The target is the bacterial UPF0102 protein A2278_06070.

Target sequence: MPDTRGVGGLGEKIASDFLKKSGYRVIEKNFRSRYGEIDIIALDGQDIVFVEVKLRNNLSFGSGREAVSPAKQLRIIKSAVDYIKKKSLEGRNVRFDVIEVCGRRDTVEHIKSAFGSSRLYTL

Starting nanobody binder (both chains numbered sequentially): QVQLVESGGGLVQSGDSLRLSCTASGRPFSLFIMGWYRQAPGKRRELVADIFNADDTDYADSVKGRFTISRDNTKDTVYLQMNSLKPEDTAVYYCNAFDIRAGRFYWGKGTQVTVSS

In silico complex, binder last:
């Protein structure tokens, strides 16, 4: 039985299993830094991928999908850079992904390169 | 292509101050998380300081209270103010940038700092 902790534990297991089935190597879960927490860290070939897992119970009316806030994105980026520096992984390309887990539809959506296209980091 | 050019190194005496500069080019500077590393002879390269923005900096324990990292986005430049220098601070100092958009790290060629007693 998976050992789930906190609200997102089941979703993180589902996302981790999805990534493994997709050919990723999951190397760490629930990494904590002084800046925040990263849900999943994985390798996709030479890329190191930092994954935020989001749970969705239901689609709301309209087509909008709730994005990871700019503030949370920055905390994830800071935590990822901290991890990379501590592990001396600066030679790898870095990617930030979102996996959405929809329990009511039993679906997983993997959004690659979900961060880094926003001008919000240029403050 | 991204280039990082360090300057301001040199030979100083214990207790002196130096200011290192690193100017970036090739991509928008405001997308860079900047840092300084150093490598002393026979030792591994170590993080000295990094800066995300003016309110968000971090330092190695060995330099806290003596070194200050800052950035000027209008000049595409990051600085390291090094006060109360000690012989143990002798190293090659490397500028480092993480380009958030590209997901890549870039390194300067380094500048020598030598602190004599």
């Amino acid at each position: 039985m998976p050992d789930t902790r906190g609200v997102g534990g089941l979703g993180e297991k589902i996302a981790s299993d999805f990534l493994k089935k997709s050919g990723y190597r999951v190397i760490e879960k629930n990494f904590r830094s002084r800046y925040g927490e990263i849900d999943i860290i994985a390798l996709d070939g030479q890329d190191i991928v930092f994954v935020e897992v989001k749970l969705r119970n239901n689609l709301s009316f309209g087509s909008g999908r709730e994005a990871v806030s700019p503030a949370k994105q920055l905390r994830i980026i800071k935590s990822a850079v901290d991890y990379i520096k501590k592990k001396s992984l600066e030679g790898r390309n870095v990617r930030f992904d979102v996996i959405e887990v929809c329990g009511r539809r039993d679906t997983v959506e993997h959004i690659k390169s979900a961060f880094g296209s926003s001008r919000l980091y240029t403050l | 292509q991204v280039q990082l050019v360090e300057s301001g190194g040199g030979l100083v005496q214990s207790g002196d101050s130096l200011r290192l500069s690193c100017t970036a080019s090739g991509r928008p500077f405001s997308l860079f998380i900047m840092g300084w590393y150093r490598q002393a002879p026979g030792k591994r390269r170590e993080l000295v300081a990094d800066i995300f923005n003016a309110d968000d900096t971090d330092y190695a324990d060995s330099v806290k209270g003596r070194f200050t990292i800052s950035r000027d986005n209008t000049k595409d430049t990051v600085y390291l103010q090094m006060n109360s220098l000690k012989p143990e601070d002798t190293a090659v100092y490397y500028c480092n940038a993480f380009d958030i958009r590209a997901g890549r790290f870039y390194w300067g060629k380094g500048t020598q700092v030598t602190v004599s007693s």

All structures and binding outcomes here are computed predictions, and none has been measured.

Trial 1: What does F98P, in the binder's CDR3, do?

Result: Predicted binding is greatly reduced, and the variant cannot be placed reliably. Phe98 rests against target Val81 and Val94. Proline probably cannot cover this hydrophobic patch and may also distort the backbone.

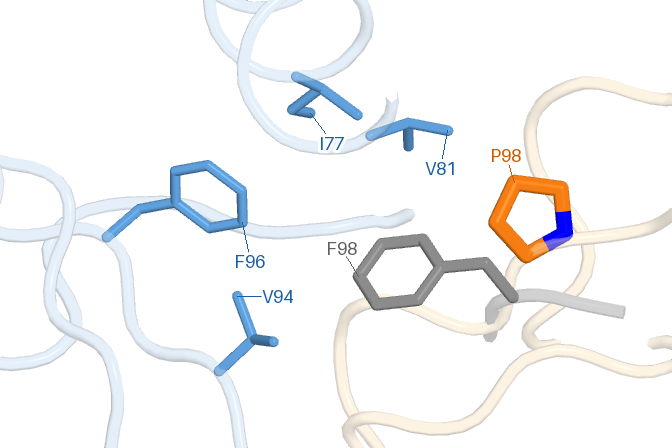
F98P near target Val81 and Val94, with old side chains gray, new ones orange and target residues blue. Throughout, dashed lines are the polar contacts of just the one model drawn; the discussion ignores those that don't recur across predictions.

Trial 2: How do R104T and F105Y in CDR3 fare?

Result: They are predicted to weaken binding sharply, leaving the pose uncertain. In the parent, still the starting design, Arg104 hydrogen-bonds to target Asn93, while Phe105 lies against Val81, Ile84 and Glu90. Either change could be responsible.

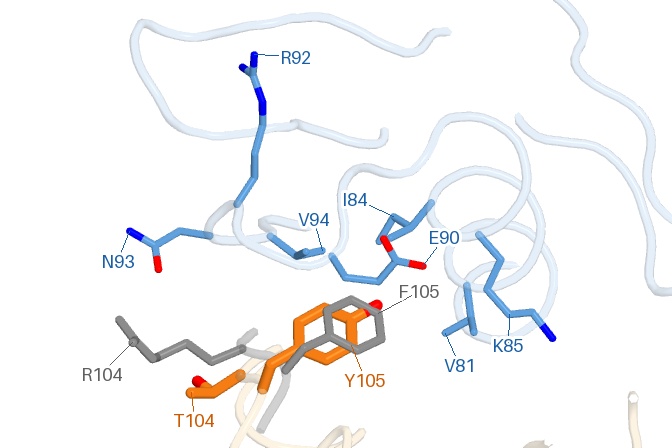
R104T and F105Y near target Ile84, Glu90 and Asn93.

Trial 3: What follows from D50Y in CDR2 with R101V in CDR3?

Result: Predicted affinity increases, and this design becomes the parent. Binder position 50 trades a salt bridge with target Lys85 for packing against it, plausibly because a ring suits lysine's long hydrocarbon stem. Position 101 only grazes target Gly116 either way. Binder Ser30 and Ile100 also gain contact with target Leu123, though neither change is isolated.

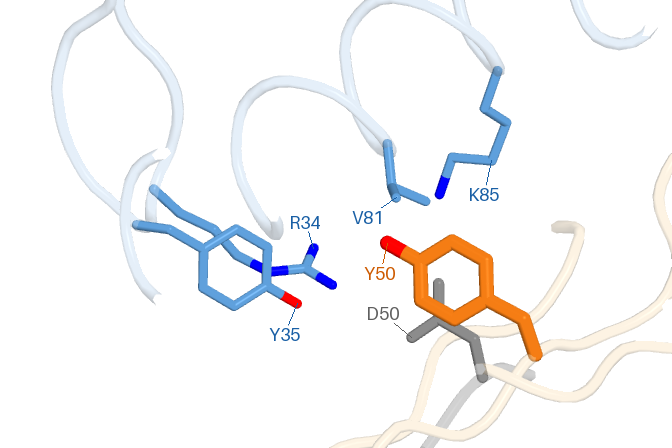
D50Y near target Val81 and Lys85.

Trial 4: What about L31I in CDR1 with D56V in CDR2?

Result: This is expected to be a much weaker binder, with no dependable pose. Leu31 hardly reaches the target, but Asp56 hydrogen-bonds to target Tyr35 and forms a salt bridge with Lys78. Valine can do neither, making it the likelier culprit.

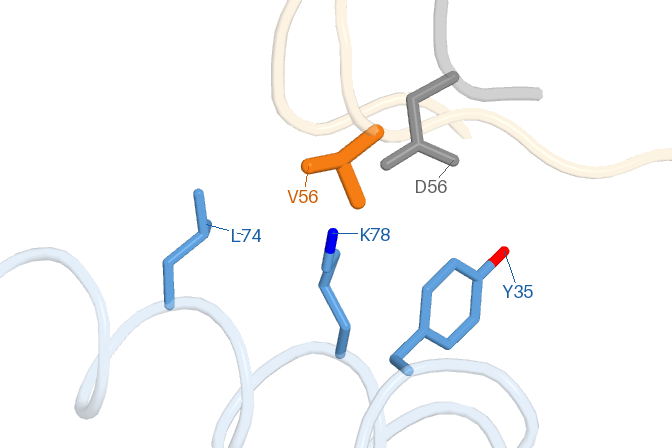
D56V near target Tyr35 and Lys78.

Trial 5: How does the binder respond to S30G with D56I?

Result: Predicted affinity falls steeply, and the pose is unresolved. Isoleucine likewise cannot supply Asp56's polar bonds. Glycine may also loosen CDR1, where Ser30 touches target Thr122 and shares a backbone hydrogen bond with Leu123.

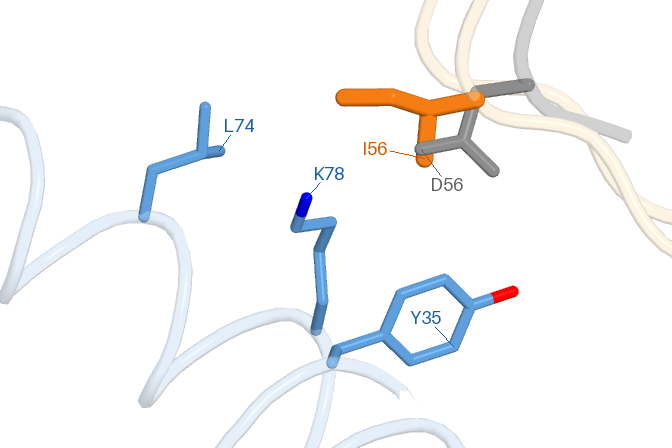
D56I near target Tyr35 and Lys78.

Trial 6: What happens with I33T in CDR1 and F105R in CDR3?

Result: Predicted binding is much reduced, and the nanobody docks differently. Ile33 leaves target Val81, with threonine bonding to Ser117 and Ser118 instead. Position 105 moves from target Ile84 and Glu90 to Tyr121. Replacing hydrophobic side chains with polar ones may undermine the original site.

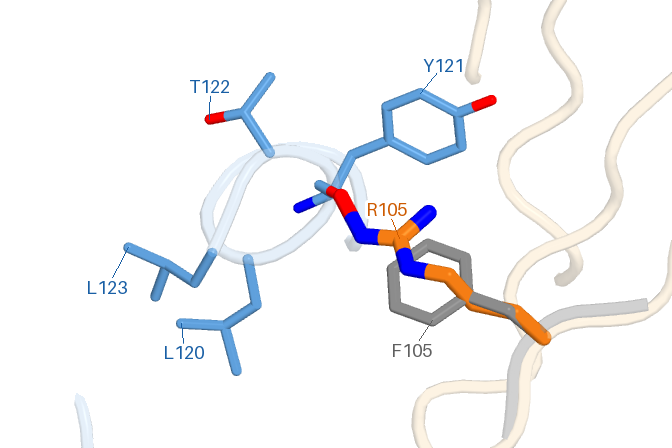
F105R near target Tyr121, with the old binder laid onto the new pose.

Trial 7: What is the effect of S30H with Y50A?

Result: The pair is predicted to weaken binding greatly. His30 lacks serine's contact with target Thr122 and backbone bond to Leu123. Ala50 scarcely reaches target Lys85, presumably being too short to replace the ring. Binder Arg71 and Asn73 also lose hold of Leu123.

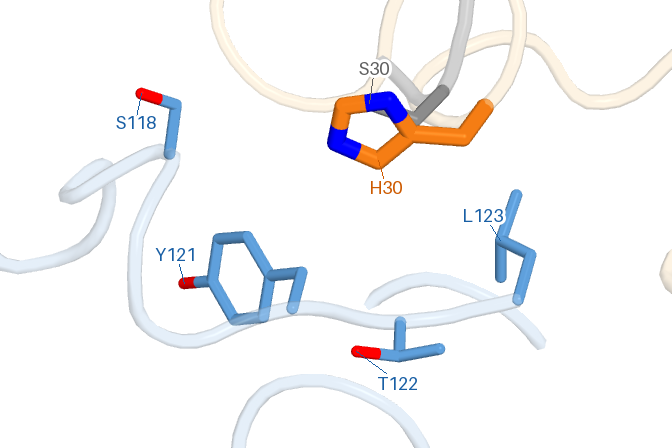
S30H near target Thr122 and Leu123.

Trial 8: How does S30R fare alone?

Result: Predicted binding is essentially unchanged, and the parent stays. Arg30 loses contact with target Thr122 but keeps the bond to Leu123, which uses only backbone atoms. Binder Asn96 gains a hydrogen bond to target Lys85. Serine's side chain therefore seems dispensable.

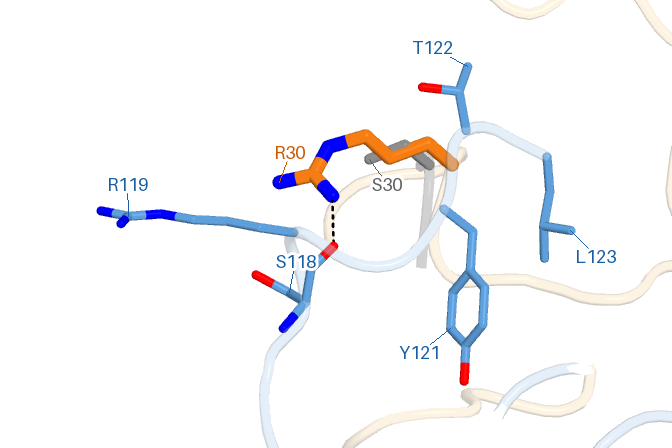
S30R near target Thr122 and Leu123.

Trial 9: What do F52L and D56M in CDR2 do?

Result: Predicted affinity decreases sharply, and no trustworthy pose emerges. Binder Phe52 and Asp56 both engage target Tyr35 and Lys78. The changes remove an aromatic face and a negative charge together, so their effects cannot be separated.

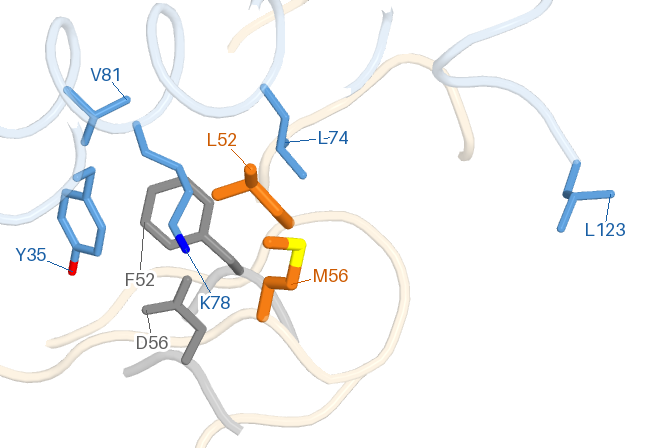
F52L and D56M near target Tyr35 and Lys78.

Trial 10: What about F52W alone?

Result: It is expected to be a weaker binder. Trp52 keeps target Lys78 but exchanges Tyr35 for Leu74 and Ile77, while binder Ser30, Arg71 and Asn73 lose their contacts with Leu123. The larger ring may push the neighbouring loops out of place.

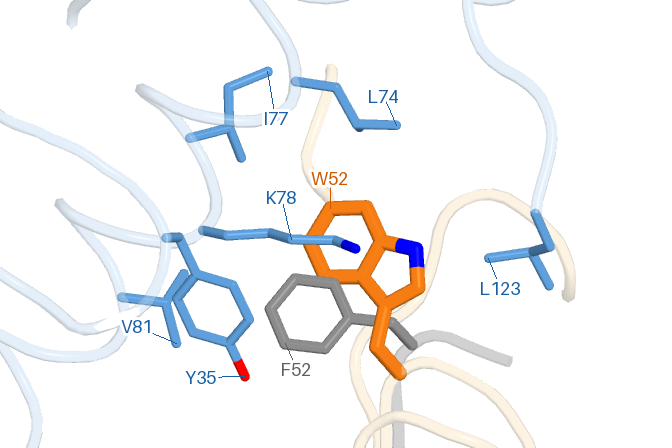
F52W near target Tyr35, Leu74, Ile77 and Lys78.

Trial 11: What comes of F52L with I100Q in CDR3?

Result: Predicted binding is severely reduced, with the binder's placement in doubt. Ile100 nestles among target Ile77, Tyr121 and Leu123, a hydrophobic setting that probably suits glutamine poorly. Losing the Phe52 ring may contribute too.

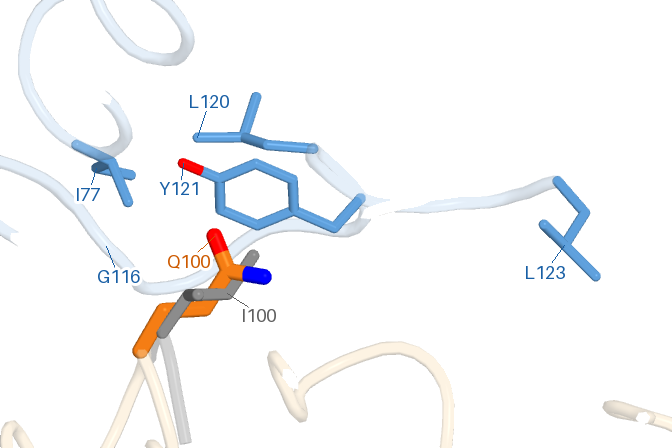
I100Q near target Ile77, Tyr121 and Leu123.

Trial 12: How do F32L in CDR1 and F52Y fare?

Result: They are predicted to strengthen binding, and both are carried into a new parent. Tyr52 retains target Tyr35 and Lys78, reaches Val81 and hydrogen-bonds to Lys85. Binder Asn53 gains a hydrogen bond to target Lys78. Position 32 merely brushes target Leu123 before and after, so tyrosine is the likelier contributor, though it is not tested alone.

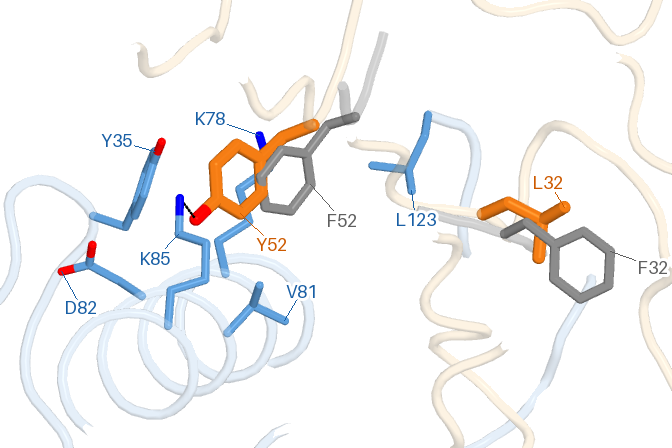
F32L and F52Y near target Tyr35, Lys78, Lys85 and Leu123.

Trial 13: What happens with L31F and D58S?

Result: Predicted affinity decreases. Binder position 31 touches target Ser118 either way, but Ser58 gives up aspartate's salt bridges to target Arg34 and Lys85. That loss may outweigh any relief from repulsion by target Asp82. Binder Ser30 and Asn53 also lose hydrogen bonds.

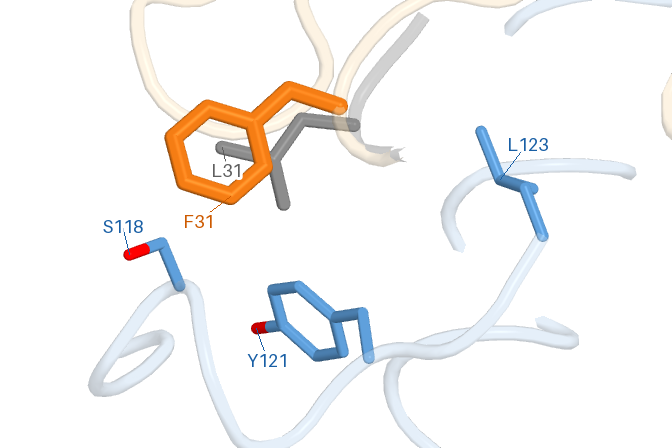
L31F near target Ser118, Tyr121 and Leu123.

Trial 14: What is the effect of F98V with R104A?

Result: A much weaker binder is expected, and its pose is unreliable. Arg104 only skims target Asn93 in this parent, so suspicion falls on shrinking Phe98, which spans target Val81 and Val94.

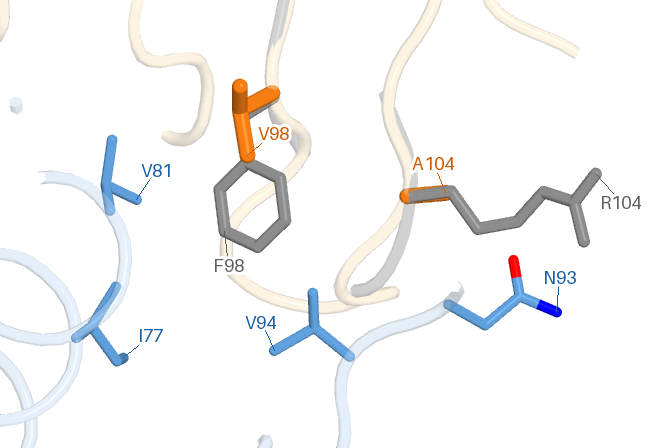
F98V and R104A near target Val81, Asn93 and Val94, with the variant laid onto the earlier pose.

Trial 15: What do Y52L and V101L do?

Result: Predicted binding is greatly reduced. Leu52 keeps target Lys78 but loses Tyr35, Val81 and the hydrogen bond to Lys85. Position 101 shifts from target Ser118 and Tyr121 to Gly116. Every Leu52 variant fares badly, suggesting a ring matters here, although each carries a second change.

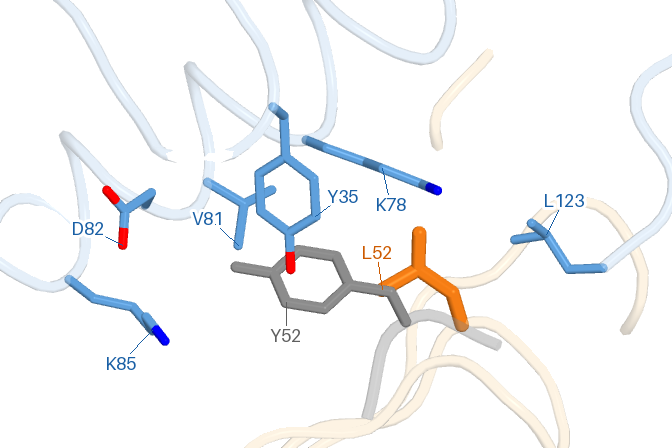
Y52L near target Tyr35, Lys78, Val81 and Lys85.

Trial 16: What follows from G103L in CDR3?

Result: Predicted binding is improved, making this the parent. Gly103's backbone hydrogen bond with target Val94 gives way to leucine resting against Phe96. Burying this hydrophobic surface apparently outweighs both that bond and the lost contacts of binder Ser30 and Leu31.

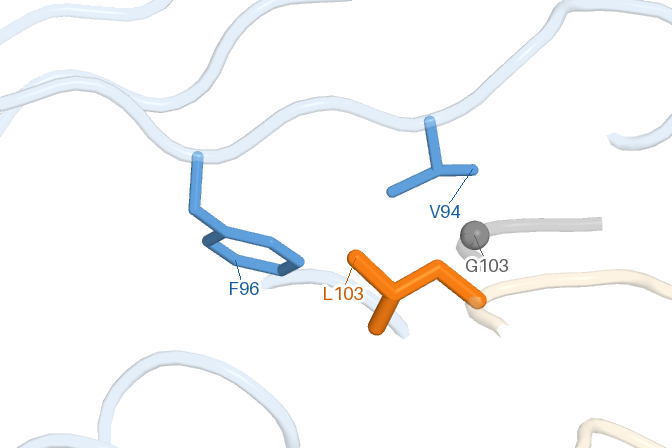
G103L near target Val94 and Phe96.

Trial 17: How does F98V fare alone?

Result: It is predicted to weaken binding greatly, so the parent stays. Val98 still touches target Val81 but no longer reaches Val94, and binder Tyr52 loses contact with Val81 and Asp82. Hydrophobicity without phenylalanine's reach seems insufficient.

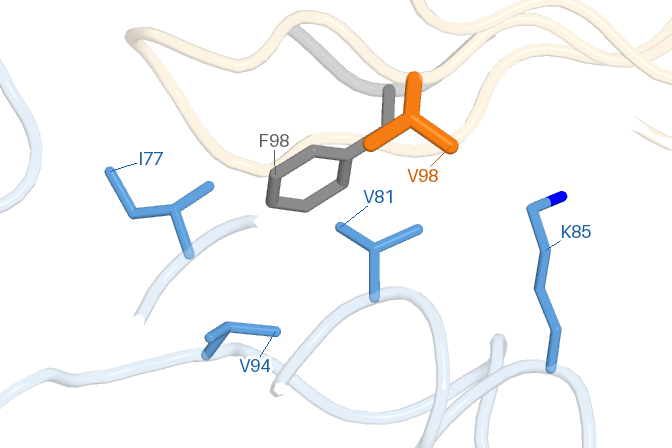
F98V near target Val81 and Val94.

The best design comes from trial 16 and carries F32L, D50Y, F52Y, R101V and G103L. Its modelled interface is confident, and it is expected to bind far more strongly than the starting nanobody.

Final sequence: QVQLVESGGGLVQSGDSLRLSCTASGRPFSLLIMGWYRQAPGKRRELVAYIYNADDTDYADSVKGRFTISRDNTKDTVYLQMNSLKPEDTAVYYCNAFDIVALRFYWGKGTQVTVSS

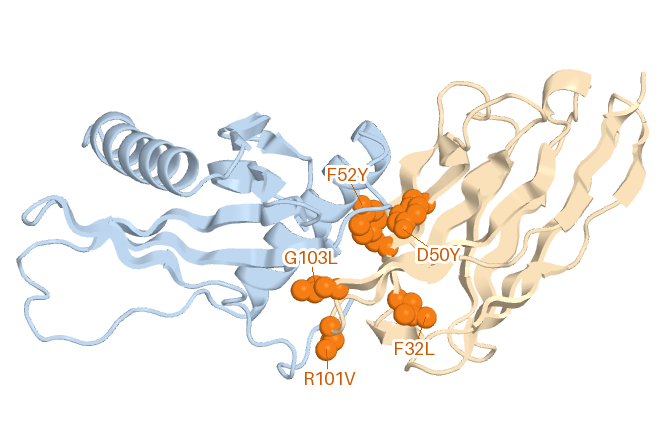
The final complex, with the target pale blue, the binder pale orange and side chains that differ from the start as orange spheres.

The predictions favor a binder that covers the target's helix around Val81 and the neighbouring strand with hydrophobic side chains. The clearest preferences, from single changes, are for binder Phe98 across target Val81 and Val94, and binder Leu103 against target Phe96. Paired changes also support keeping binder Ile33 on target Val81, Ile100 among Ile77, Tyr121 and Leu123, and Phe105 against Ile84 and Glu90.

In CDR2, the predictions favor tyrosines at 50 and 52 lying along target Val81 and Lys85, with Tyr52 also meeting Tyr35 and Lys78. Aspartates at binder positions 56 and 58 appear to suit the positive edge formed by target Arg34 and Lys85. Binder position 30 tolerates serine or arginine.

The predictions argue against proline or valine at binder position 98 and tryptophan at 52. Less certainly, they disfavor leucine at 52, alanine at 50, hydrophobic replacements for Asp56, serine at 58, and polar side chains at 33, 100 or 105.